Biochemist: The target is the cyclic-phosphate processing Receiver domain-containing protein from Sphingobacterium.

Target sequence: MEHNNKGIFLDDIRVPSDLSYYIPKEEITPYLLTNWIIIRNYPDFVAYISKNGIPSIISFDHDLGVNVDSTEAESGYDAVKYIVDFILEQKHPVLPQVLCHSQNPVGKTNILSYWNNFIKTLDKG

Starting nanobody, numbered sequentially along the chain: QVQLVESGGGLVQAGGSLRLSCGASGTISDIFEMGWYRQASGKQRELVASIFDDGSTIYADSVKGRFTISRDNAKNTVYLQMNSLKPEDTAVYYCKAHLIRRRRSYDYWGQGTQVTVSS

Predicted starting complex, target first:
């Protein structure tokens, strides 16, 4: 029996339905089947995870805009680092499925490389 | 108990090149990632490049194509080759080692090396 698939969609502007223009059809299925919580910035992401724990799926964008003082905001790369640190602190961690919907190819590579290398550390144990 | 020693910083003209080195010593098993961050005067420290245990690399958008990170596993040394330098690259460059050991995360930082790019 399955549970509800709650997911975080981390993106400063878009919602999951916007992705049909950007994402290949073979990758769109999780975006259609997930009950998404839309989070617009890094501080709100941290607050959500701190209060609710890790959902079953997280889809990261990399570029999360700028702060009100025109400084560059923390990115999706910062968010994936936060998730890894959060998982390491849990006694019995449950790993999310990690997706990246960023159209920034450098940012997407950075997020997925960080996550995939982290997963390898768990497999070696 | 990891020590990081950076070298290779200095003054260089725009368009020039520098190569930074960071040697790691101490209890250096279980390195997850090593890399370089930089901090310009009045700004926050930002990622420049990192290299993971499996050899894969990441870069900030602003340096991709100009900087190359590499690692000599025999010496536990990480290099940052910086080409086509711009005045905007002026900053203190810090080496970082991130270890994951028995499900604990450890960060170690070097003291930094100044890179100054004149126009």
């Amino acid at each position: 029996m399955e549970h509800n698939n709650k997911g975080i969609f981390l993106d400063d502007i878009r919602v999951p339905s916007d992705l049909s223009y950007y994402i290949p059809k073979e990758e769109i299925t999780p975006y259609l089947l997930t009950n998404w919580i839309i989070i617009r910035n890094y501080p709100d992401f941290v607050a959500y995870i701190s209060k609710n724990g890790i959902p079953s799926i997280i889809s990261f964008d990399h570029d999360l805009g700028v702060n009100v003082d025109s400084t560059e905001a923390e990115s999706g790369y910062d968010a994936v680092k936060y998730i890894v640190d959060f998982i390491l602190e849990q006694k019995h961690p449950v790993l999310p499925q990690v997706l990246c919907h960023s159209q920034n190819p450098v940012g997407k590579t950075n997020i997925l490389s960080y996550w995939n290398n982290f997963i390898k550390t768990l497999d070696k144990g | 108990q990891v020590q990081l020693v950076e070298s290779g910083g200095g003054l260089v003209q725009a368009g020039g090149s520098l190569r930074l080195s960071c040697g790691a010593s101490g209890t250096i098993s279980d390195i997850f990632e090593m890399g370089w961050y930089r901090q310009a005067s009045g700004k926050q420290r930002e990622l420049v490049a990192s290299i993971f245990d499996d050899g894969s690399t990441i870069y900030a958008d602003s340096v991709k194509g100009r900087f190359t990170i590499s690692r000599d596993n025999a010496k536990n040394t990480v290099y940052l080759q910086m080409n086509s330098l711009k005045p905007e690259d002026t900053a203190v460059y810090y080496c970082k080692a991130h270890l994951i050991r028995r499900r604990r995360s450890y960060d170690y930082w070097g003291q930094g090396t100044q890179v100054t790019v004149s126009s």

Structural biologist: All the structures and outcomes we discuss are a model's predictions, plausible but not verified by measurement.

Biochemist: What does F32L, in the nanobody's CDR1, do?

Structural biologist: Predicted binding is far weaker. F32 rests against target residues Y114, N117, F118 and T121, and with leucine the model finds no reliable pose. Leucine is hydrophobic too, so the size or flatness of the ring probably matters.

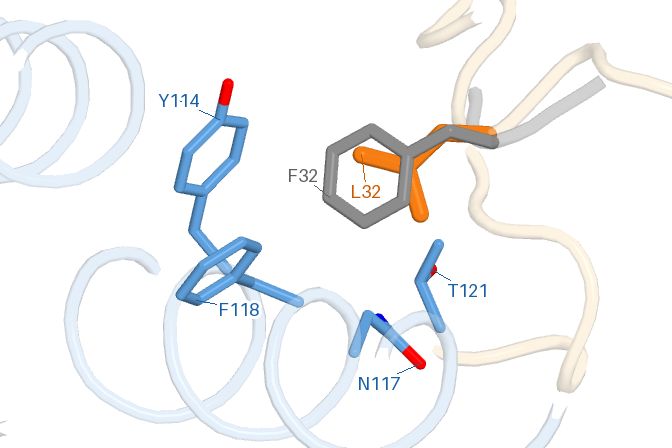
F32L beside target Y114, N117, F118 and T121, with the old side chain gray, the new one orange and target residues blue. Dashes in these pictures mark polar contacts in a single prediction; the description keeps to bonds found in a majority of the models.

Biochemist: And F32K?

Structural biologist: Computed binding goes down sharply, and the nanobody's placement is again uncertain. A charged amine is probably costly to bury beside the target's aromatic Y114 and F118.

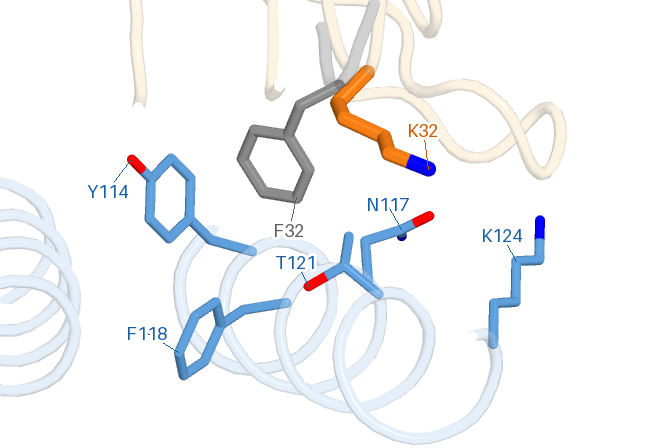
F32K with target Y114, N117, F118, T121 and K124.

Biochemist: What about tyrosine, F32Y?

Structural biologist: It too is predicted to bind much more weakly. The site may not accommodate the added hydroxyl, though there is no trustworthy pose to check. The starting design remains the incumbent.

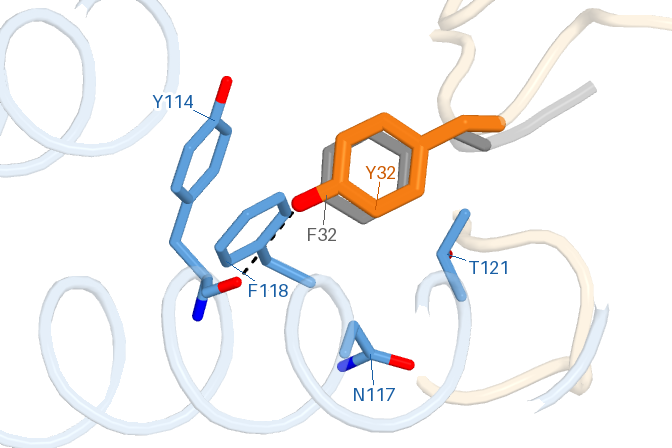
F32Y with target Y114, N117, F118 and T121.

Biochemist: How does F52H, in CDR2, fare?

Structural biologist: The modelled interaction gets much weaker. F52 lies against target S113, Y114 and N117, whereas the histidine design has no well-defined pose. A more polar ring may cover that stretch of helix poorly.

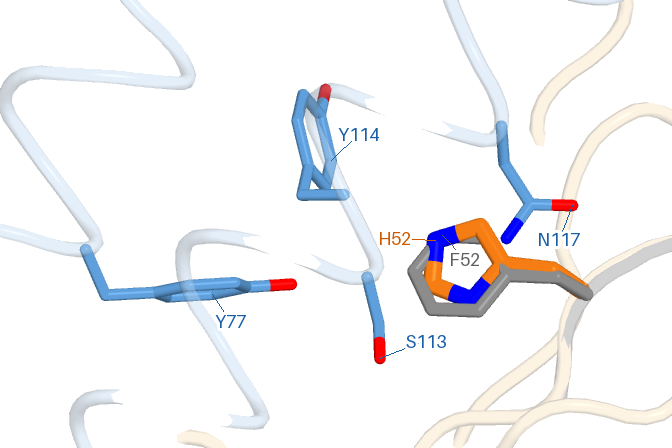
F52H with target Y77, S113, Y114 and N117.

Biochemist: What happens with F52L/D54Q/R104K, spanning CDR2 and CDR3?

Structural biologist: Predicted binding is stronger, and this becomes the incumbent. L52 still touches target Y114 and N117, so a ring seems unnecessary there. D54 forms a salt bridge with target K120; Q54 instead lies along N117, K120 and T121, with a backbone hydrogen bond to N117. K104 grazes target E89, where R104 has no lasting contact.

Elsewhere, binder F32 gains target V84 and leaves N117, and framework Q44 hydrogen-bonds to the backbone of target E72. Binder D53 trades its salt bridge with target K124 for a hydrogen bond to N117, while binder S56 loses its own bond to N117. This design alone cannot assign credit among the three mutations.

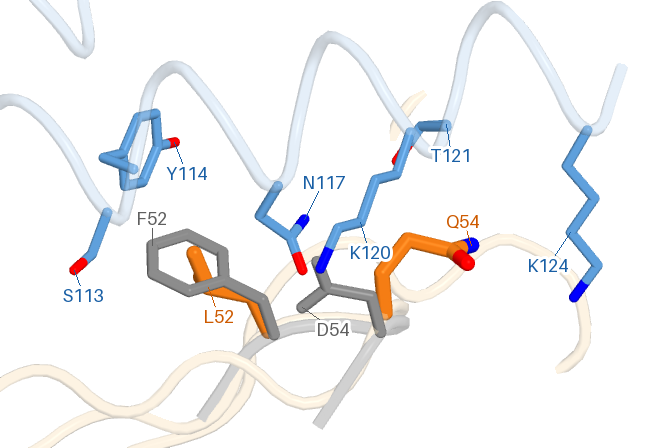
D54Q and F52L with target S113, Y114, N117, K120, T121 and K124.

Biochemist: What does F32M/S56Q/Y59H do on that background?

Structural biologist: Computed binding goes far down, leaving no dependable pose. In the incumbent, F32 sits against target V84, Y114, F118 and T121, S56 touches target N117, and Y59 in CDR2 has a backbone hydrogen bond to target N110. Earlier designs make the loss of F32 a suspect, but the other mutations could contribute.

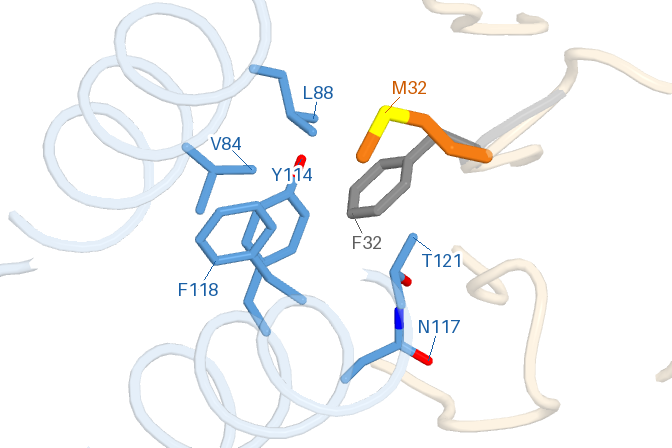
F32M with target V84, L88, Y114, N117, F118 and T121.

Biochemist: And S56Y alone?

Structural biologist: That design is predicted to bind more tightly, so Y56 is carried forward. Serine touches only target N117, while tyrosine spreads over S113, N116 and N117. The gain probably comes from covering more of the helix with a broad ring.

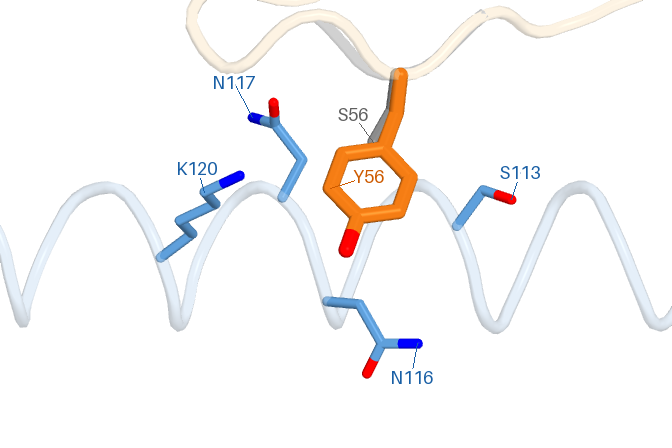
S56Y with target S113, N116, N117 and K120.

Biochemist: What about I100F, in CDR3?

Structural biologist: Predicted binding is about the same, and the incumbent keeps I100. Isoleucine contacts target L88, and phenylalanine reaches D85 as well. A nonpolar ring may gain little from touching a carboxylate.

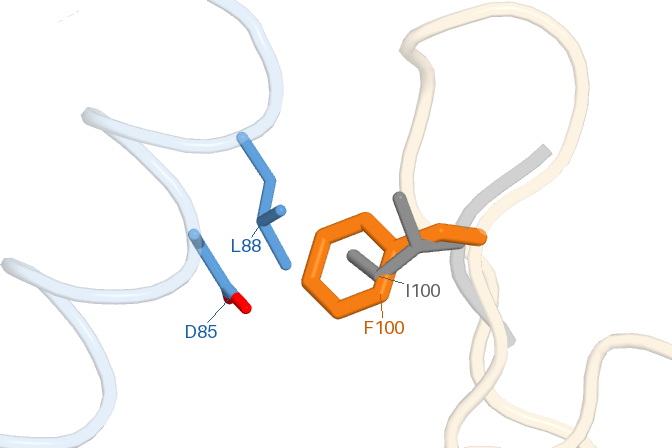
I100F with target D85 and L88.

Biochemist: How does Q54Y/Y56V/R103G compare?

Structural biologist: It is predicted to bind far more weakly, and the model cannot place it reliably. It replaces both Q54 and Y56 on the target helix around N117, and removes the CDR3 side chain resting on target E89 and K91. Any of these changes could be responsible.

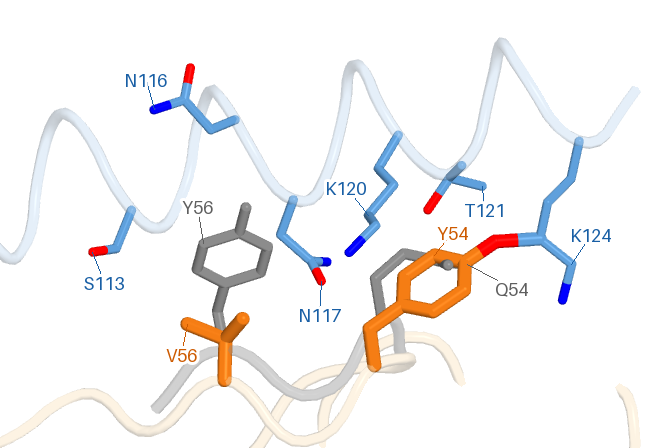
Q54Y and Y56V with target S113, N116, N117, K120, T121 and K124.

Biochemist: What does K104N do in CDR3?

Structural biologist: The modelled interaction gets weaker, so K104 stays. Lysine only brushes target E89, and asparagine makes no persistent contact. So small a contact explains little, although a positive charge may help near that glutamate even at a distance.

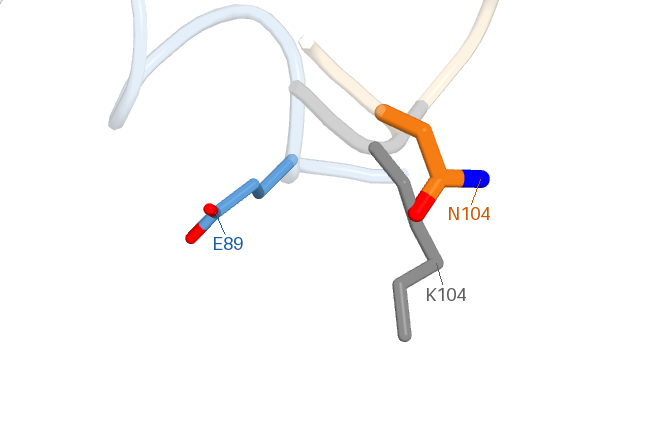
K104N with target E89.

Biochemist: And E33D, in CDR1?

Structural biologist: Computed binding goes up, making this the incumbent. E33 skims target Y77, K81 and Y114, whereas D33 hydrogen-bonds to Y114. The charge is unchanged, so the shorter side chain probably positions its carboxylate better.

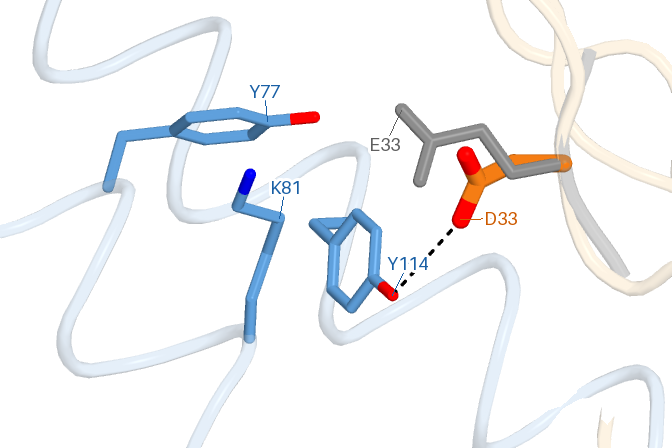
E33D with target Y77, K81 and Y114.

Biochemist: What happens with Q54D, which restores the starting residue?

Structural biologist: Predicted binding is much weaker, with no convincing pose, so Q54 is retained. The longer, neutral glutamine probably fits better along target N117, K120 and T121. Yet aspartate pairs with target K120 in the starting design, so its cost may depend on the mutations now around it.

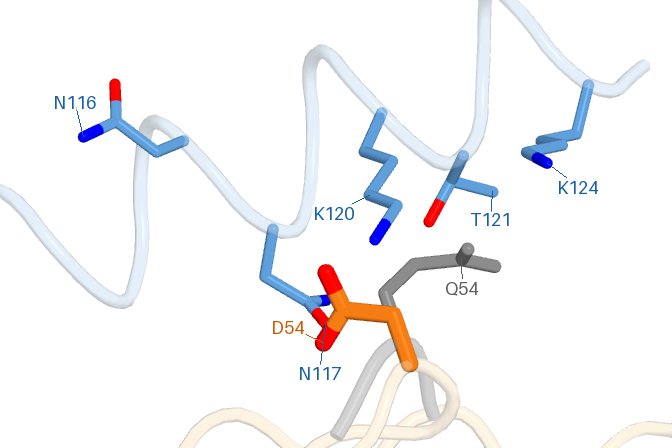
Q54D with target N116, N117, K120, T121 and K124.

Biochemist: How about the neighboring CDR2 mutation, D53S?

Structural biologist: The modelled interaction gets stronger, and S53 joins the incumbent. D53 hydrogen-bonds to target N117 and T121; serine bonds to N117 alone, adding a backbone hydrogen bond. Binder F32 also loses touch with target T121. A small, neutral residue may let the loop settle more favorably against target N117.

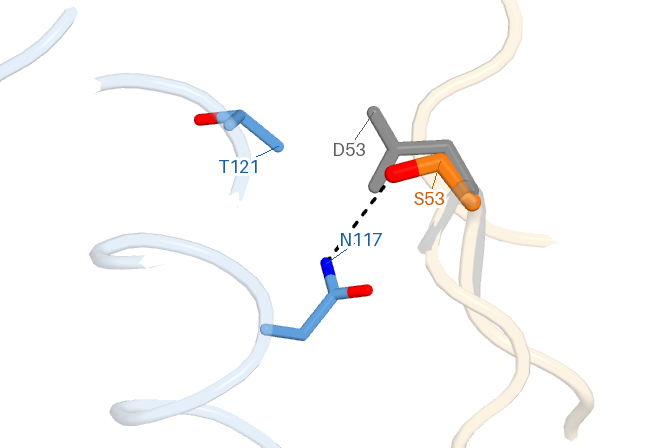
D53S with target N117 and T121.

Biochemist: What does S50K, also in CDR2, do?

Structural biologist: Computed binding goes down steeply, so serine stays. S50 has no stable target contact. Lysine gains a hydrogen bond to target Y77 but brings its positive charge near target K81. Although binder R103 picks up target L88, hydrogen bonds disappear from binder D33, Y37 and Q44 to target Y114, K81 and E72, respectively. Repulsion and crowding probably disturb that network.

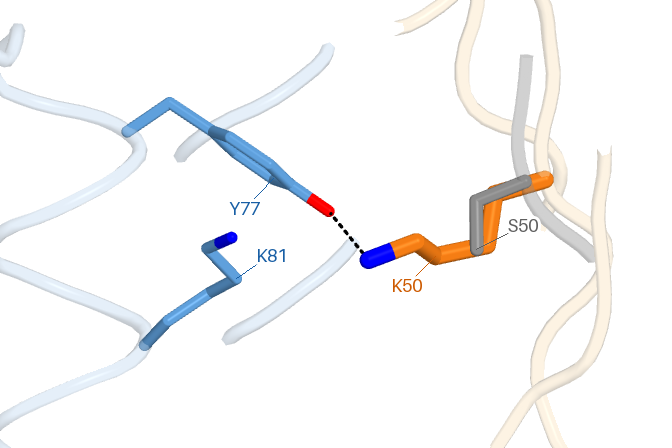
S50K with target Y77 and K81.

Biochemist: And S105V, in CDR3?

Structural biologist: Predicted binding is essentially unchanged, and the incumbent stands. Serine's backbone and side-chain hydrogen bonds to target E89 give way to valine resting against D85 and E89, while binder Q54 gains contact with target K124. The gains and losses may cancel.

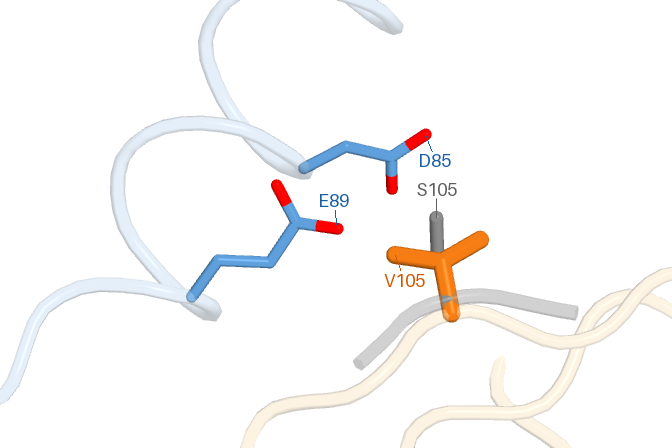
S105V with target D85 and E89.

Biochemist: Which design is best overall?

Structural biologist: The one carrying E33D/F52L/D53S/D54Q/S56Y/R104K. It is predicted to bind far more tightly than the start, and its interface is modelled with confidence.

Its sequence: QVQLVESGGGLVQAGGSLRLSCGASGTISDIFDMGWYRQASGKQRELVASILSQGYTIYADSVKGRFTISRDNAKNTVYLQMNSLKPEDTAVYYCKAHLIRRRKSYDYWGQGTQVTVSS

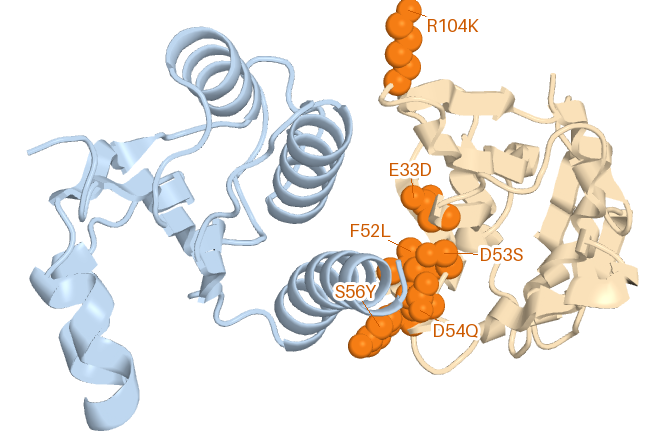
The whole final complex, with the target pale blue, the binder pale orange and side chains that differ from the start as orange spheres.

Biochemist: So what does this target want from a binder?

Structural biologist: The predictions favor phenylalanine at binder position 32, against target V84, L88, Y114 and F118, and a short acid at 33 bonding to target Y114. Along the target helix around N117, they favor a CDR2 with a nonpolar residue such as leucine at 52, a small polar serine at 53, neutral glutamine at 54 and a broad tyrosine at 56.

Binder L47 and I58 rest on target Y77, and binder Y37 and H98 hydrogen-bond to target K81 and D85, though no design varies them. CDR3 tolerates phenylalanine at 100 and valine at 105 without predicted gain, and seems to prefer a positive charge at 104, near target E89.

The predictions argue against replacing binder F32, even with tyrosine, and against histidine at 52, a return to aspartate at 54, or lysine at 50 beside the target's K81.